The surface this binder covers joins a stretch of strand, bearing an exposed tryptophan and an arginine, to neighbouring loops and a short piece of helix. It belongs to NAD(+) diphosphatase from Corynebacterium argentoratense, and the binder is a nanobody of 112 residues. All structures here are modelled, so read every effect on binding as a prediction, not a measurement.

Target sequence: MDADPQETYPRIDPAIIVAVRNKDTLLMARNAQRPGFFSLIAGYVSVEETIEDTVARELMEETGLRCHNVQYWGSQPWRNNTLMLGFFADSDGVVVGEPDGELEEIRWMTRHDIEALGKEQLPNPASIARRMINEWIHDQPRRP

Starting nanobody: EVQLVESGGGLVQAGGSLRLSCVASGITGDLDEGAWYRQPPGNERDWVATIIVATPYYADSVKGRFTVSRDNAKNTLYLQMNSLEPEDTATYYCWDDDRGIWGQGTLVTVSS

Numbering runs sequentially along each chain and follows no antibody scheme. At the start, the binder's CDR1 meets target W78 and R79, CDR2 spans Q76, W78, N124 and A126, and CDR3 reaches R34, R79, E120 and N124. Framework residues add contacts with target K119, E120 and P125. Every change is made in the binder, and each variant is compared with the parent sequence, the best design up to that point.

Versus the parent sequence, D32→P with D97→E is predicted to bind better. In CDR3, D97 rests against target N124 and makes a backbone hydrogen bond to R34. The longer E97 hydrogen-bonds to both the backbone and side chain of N124 and lies against F37 and P123. In CDR1, P32 only grazes target R79, and binder E33 loses its salt bridge to that arginine. The glutamate's reach is the likelier benefit, though the changes are not separated. Both are carried forward.

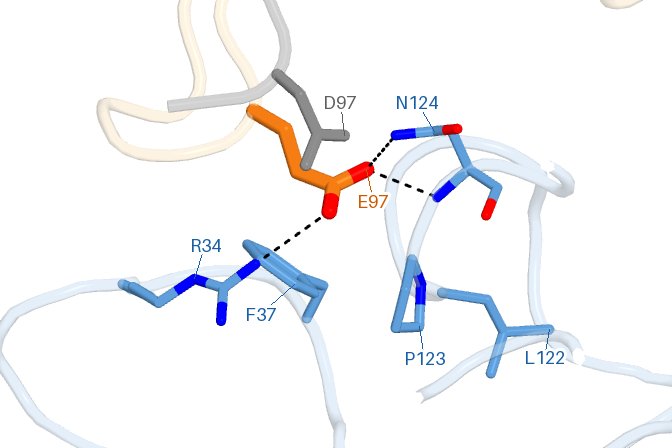
D97→E beside target R34, F37, P123 and N124, with the old side chain gray, the new one orange and target residues blue. Dashes in these pictures mark polar contacts in a single prediction; the text counts only contacts that most of the models share.

If E33→N with I52→L is tested, it should come out behind the parent sequence. N33 trades the glutamate's contact with target W78 and hydrogen bond to N124 for a contact with R79. In CDR2, L52 still touches W78 and A126 and adds Q76, so touching more of the target does not guarantee a better fit.

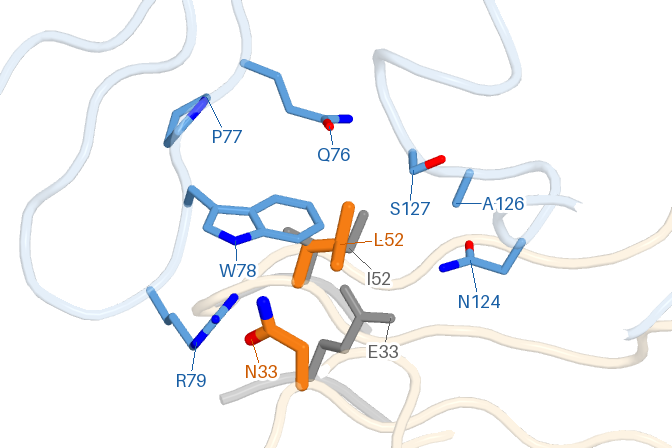
I52→L and E33→N near target Q76, W78, R79, N124 and A126.

The predicted effect of E33→N with V53→P on binding is about neutral. N33 stays against target W78 without the hydrogen bond to N124, while in CDR2 the compact, nonpolar P53 covers P77 and W78 as valine does. Since N33 is tolerated here, suspicion for the previous loss falls on L52. The parent sequence stays.

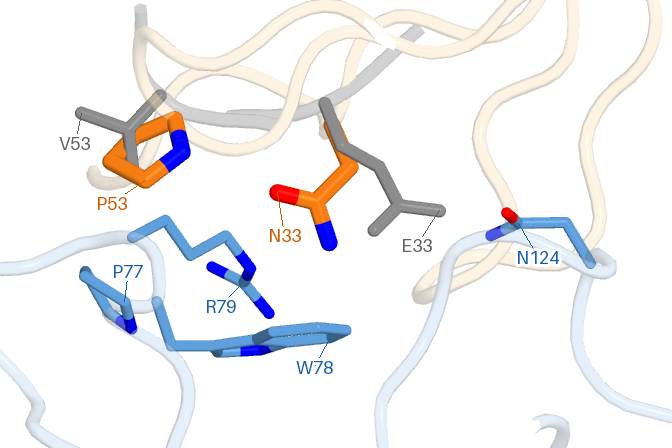
V53→P and E33→N beside target P77, W78, R79 and N124.

Compared with the parent sequence, I52→L with Y57→E is expected to bind far worse. L52 gains target Q76 but leaves A126. E57, also in CDR2, keeps contact with A126 and forms a salt bridge to R131. An exposed ion pair competes with water, and this one may not repay the loss of an aromatic ring and the altered fit at 52.

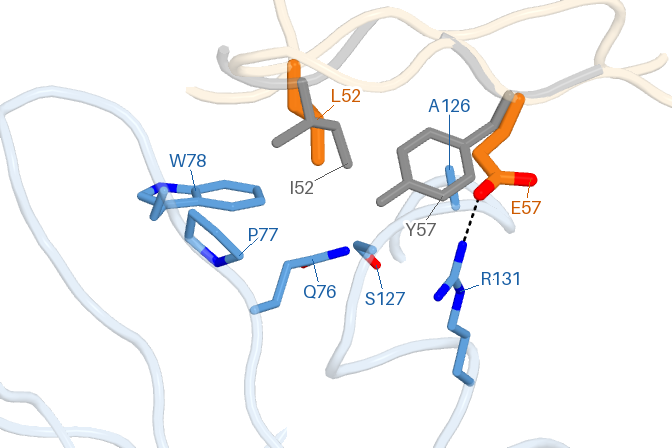
I52→L and Y57→E among target Q76, W78, A126 and R131.

A variant carrying E33→N and G34→I should come out roughly level with the parent sequence. N33 again keeps target W78 and drops the hydrogen bond to N124. Neither glycine nor isoleucine at CDR1 position 34 touches the target consistently. Elsewhere, binder W47 gains A126 and W95 gains F37, while T50 loses its close fit against N124 and A126. These shifts may cancel, and the pair is not kept.

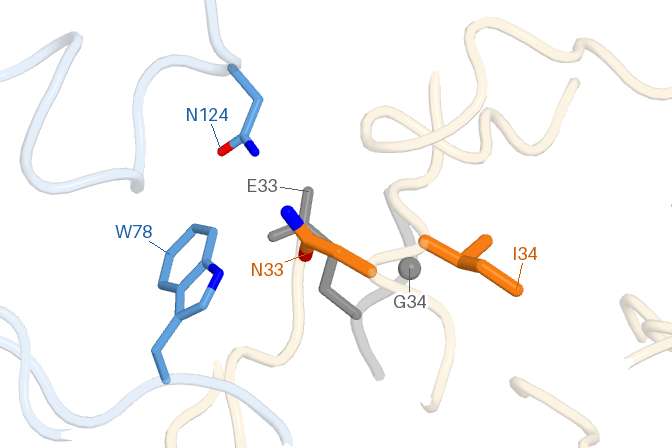
E33→N and G34→I with target W78 and N124.

The computed effect of P32→D with T50→Y is strongly negative. D32 settles against target R79 and hydrogen-bonds to the backbone of N80. In CDR2, Y50 gives up threonine's hydrogen bond to N124 and extends to W78. Binder E33 loses W78, and I52 loses A126 while gaining R79, which suggests that the large ring crowds its neighbours.

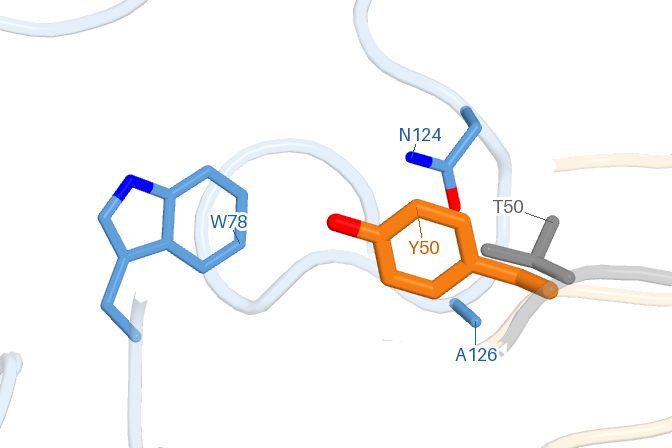
T50→Y next to target W78, N124 and A126.

Against the parent sequence, V53→I with D98→T is predicted to bind worse. I53 is larger than valine but meets the same target residues, P77 and W78. In CDR3, T98 replaces the salt bridge to R79 with a hydrogen bond. Binder E33 picks up a salt bridge to R79, apparently too little to offset the lost charge at 98, the added bulk at 53, or both.

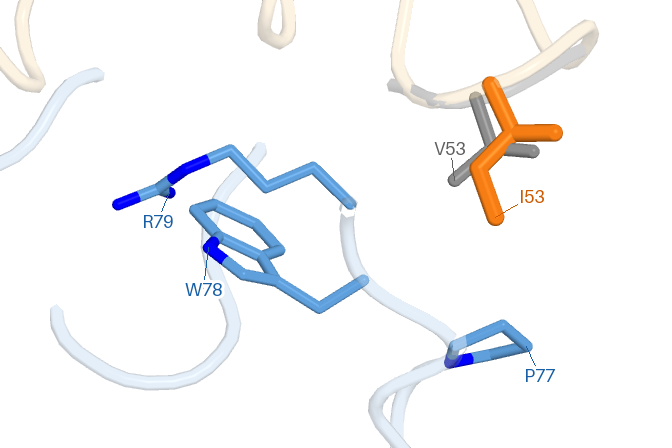
V53→I beside target P77, W78 and R79.

If P32→K and V53→I are tested together, they should fall far behind the parent sequence. I53 again finds no new partner, and K32 lies against target R79, putting like charges together. That repulsion is a plausible cause, although I53 may share the blame. The loss comes even though binder E33 gains a salt bridge to R79 and E97 fits more closely against N124.

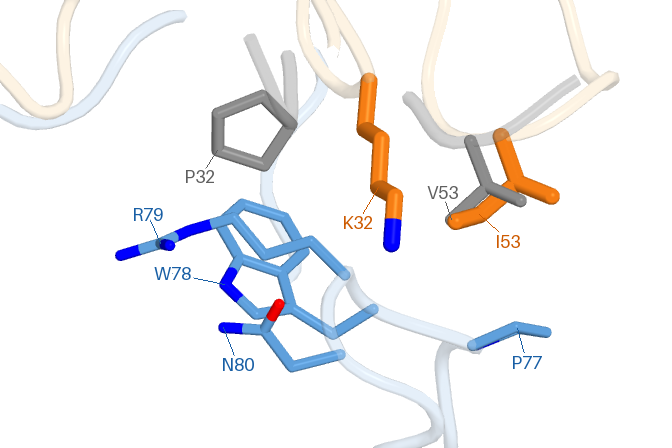
V53→I and P32→K near target P77, W78, R79 and N80.

The predicted effect of P32→D with T50→V is positive. The restored D32 lies against target R79, binder E33 regains its salt bridge there, and E97 closes up to N124. V50 has threonine's shape without the hydroxyl, and it stays against N124 while giving up the hydrogen bond and the contact with A126. The same P32→D fares much worse alongside tyrosine, so position 50 appears to suit a small side chain. This variant becomes the parent sequence.

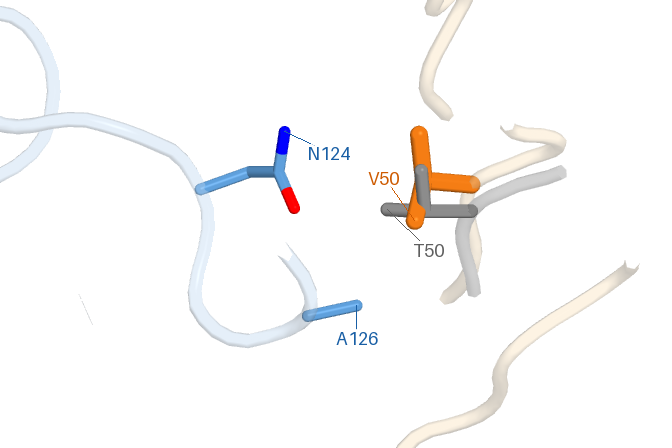
T50→V beside target N124 and A126.

Versus this new parent sequence, E33→N with I52→L is expected to bind worse. N33 keeps target W78 but, being neutral, cannot keep the salt bridge to R79. L52 touches W78 and A126 just as isoleucine does. The lost charge may matter, as may leucine's branching one carbon further from the backbone.

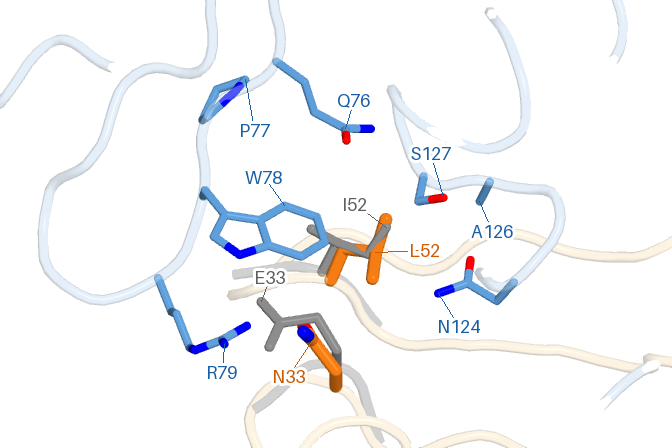
I52→L and E33→N with target W78, R79, N124 and A126.

A variant with E97→S and D98→Y should land far behind the parent sequence. The short S97 merely brushes target R34, losing the hydrogen bonds to R34 and N124 and the contacts with F37 and P123. Y98 rests on R79 without the aspartate's salt bridge or its backbone hydrogen bond to R34. Removing both acids probably unmoors CDR3.

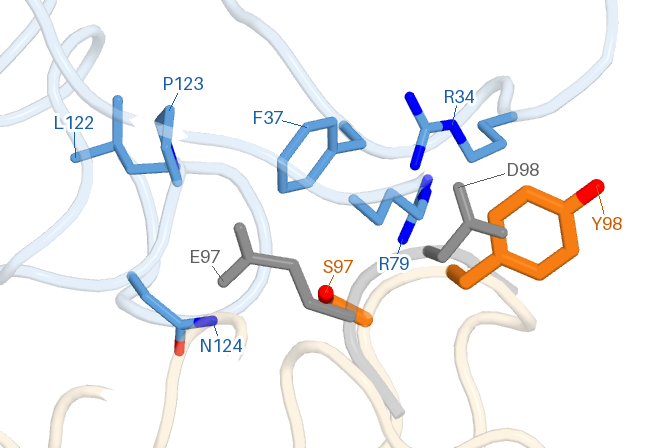
E97→S and D98→Y among target R34, F37, R79, P123 and N124.

The modelled effect of G34→I with V50→T is negative. I34 again has no lasting target partner. T50 only skims target N124 and A126 and does not recover its earlier hydrogen bond, while binder V53 gains P77. A hydroxyl without a partner can be costly at an interface, which may favour valine here, though I34 could contribute too.

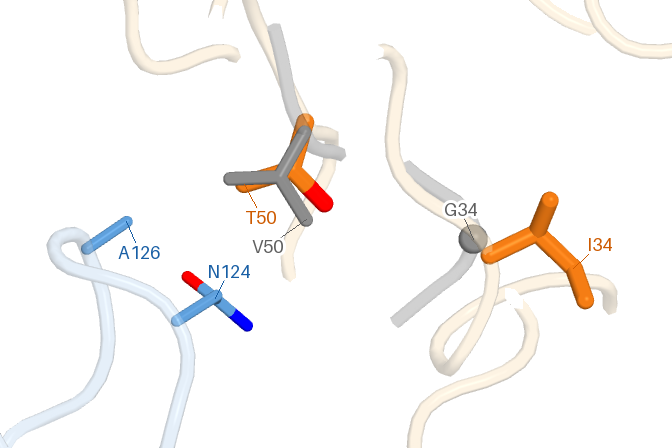
V50→T and G34→I with target N124 and A126.

Relative to the parent sequence, I52→L with R99→N is predicted to bind far worse. L52 keeps target A126 but loses W78. In CDR3, R99 only glances off target R34 and N99 makes no consistent contact, while binder E97 loosens against N124. Leaving the tryptophan is the clearest loss, but an indirect effect of N99 on the loop is possible.

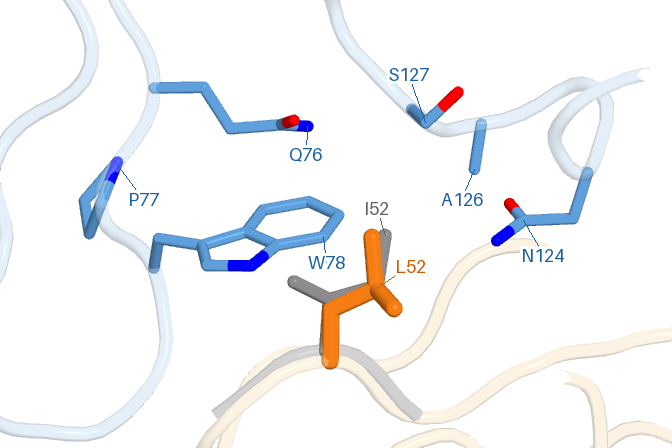
I52→L near target W78, N124 and A126.

If E33→N with G34→I is tested on the present parent sequence, it should come out ahead. N33 stays against target W78 and exchanges the R79 salt bridge for a hydrogen bond to N124. I34 still makes no lasting contact, so any effect is probably on loop shape. Binder Y57 gains a hydrogen bond to Q76, while D32 eases away from R79, and V50 and E97 sit less snugly against N124. This pair is about neutral when the binder has P32 and T50, so its value seems to depend on those positions. Both changes are carried forward.

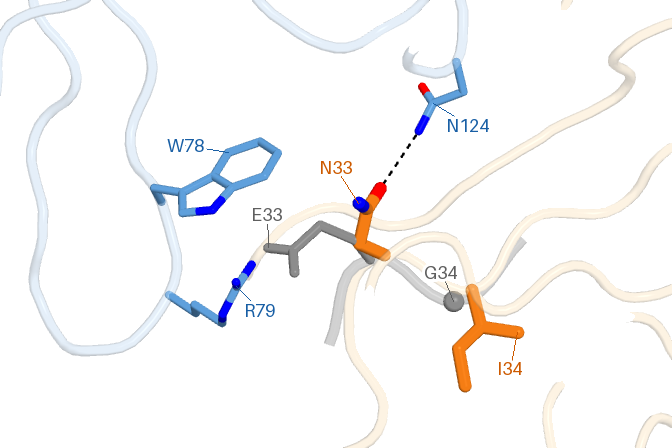
E33→N and G34→I beside target W78, R79 and N124.

The computed effect of I52→M with D98→L is negative. The flexible M52 leaves target W78 and A126 for S127, and L98 touches R79 but cannot pair with its charge. Binder W95 gains F37, but the hydrogen bonds from N33 to N124 and from Y57 to Q76 disappear. Either change could account for the decline.

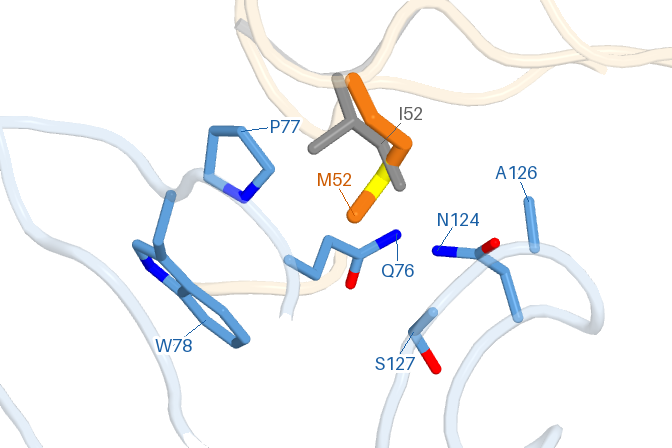
I52→M near target W78, A126 and S127.

Versus the parent sequence, D32→L with I52→F is expected to bind far worse. L32 sits closer to target R79 than the aspartate does, but offers no opposite charge. F52 touches Q76 and W78 and abandons A126. Although binder D98 draws closer to R79, V53 loses W78, Y57 loses its hydrogen bond to Q76, and W95 loses E120. Such scattered losses suggest that the added bulk shifts the binder.

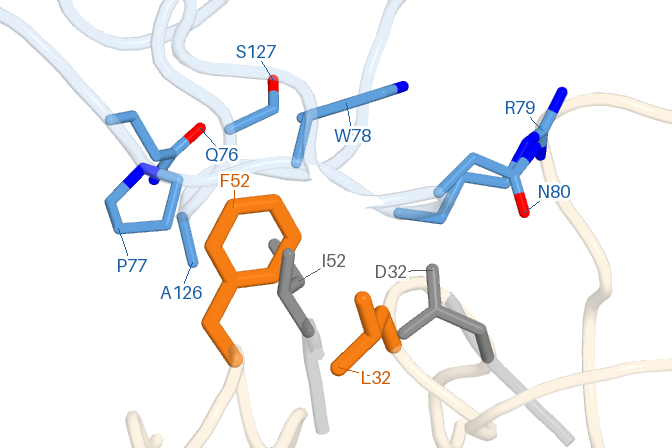
I52→F and D32→L among target Q76, W78, R79 and A126.

A variant with E97→P and D98→F should come out far behind the parent sequence. Proline has neither a carboxylate nor a backbone NH, and P97 loses the glutamate's hydrogen bonds and keeps only a faint contact with target N124. F98 spreads over R34, W78 and R79 but forfeits the salt bridge. Binder N33 gains a backbone hydrogen bond to N124 and I52 reaches Q76, apparently poor compensation for the two acids.

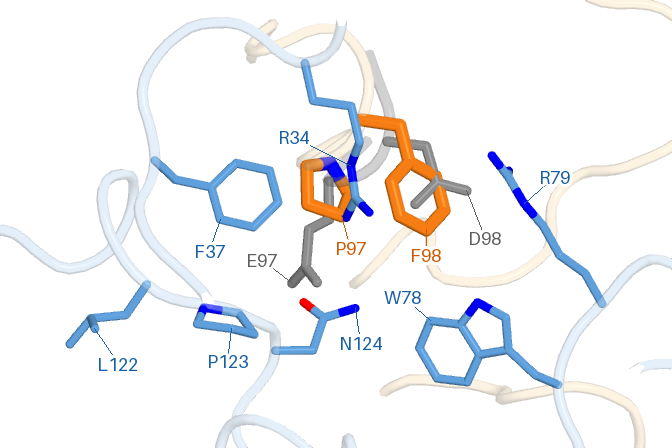
E97→P and D98→F with target R34, F37, W78, R79 and N124.

The best design overall carries E33→N, G34→I, T50→V and D97→E, with position 32 back at its original aspartate. It is predicted to bind far better than the start, and its interface is modelled with confidence.

Final nanobody: EVQLVESGGGLVQAGGSLRLSCVASGITGDLDNIAWYRQPPGNERDWVAVIIVATPYYADSVKGRFTVSRDNAKNTLYLQMNSLEPEDTATYYCWDEDRGIWGQGTLVTVSS

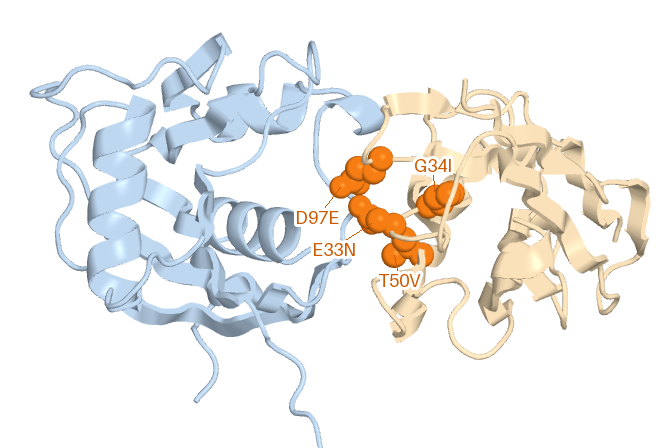
The whole final complex, with the target pale blue, the binder pale orange and side chains that differ from the start as orange spheres.

For this target, the predictions favour two acids in CDR3: a glutamate at binder position 97, long enough to hydrogen-bond to target N124 beside F37 and P123, and an aspartate at 98 to pair with R79. Around target W78 they favour modest nonpolar side chains, with isoleucine at 52 spanning W78 and A126, and valine or perhaps proline at 53. Small valine suits 50, and alongside it and D32, the pair N33 and I34 is preferred, with N33 linking W78 and N124. Aromatic residues complete the modelled interface: binder Y57 at Q76 and A126, W47 over P125 and A126, and W95 and W102 against E120.

The changes to avoid, bearing in mind that all are judged in pairs, are a large ring at 50, leucine, methionine or phenylalanine at 52, isoleucine at 53, glutamate at 57, lysine or leucine at 32, and loss of the negative charge at 97 or 98.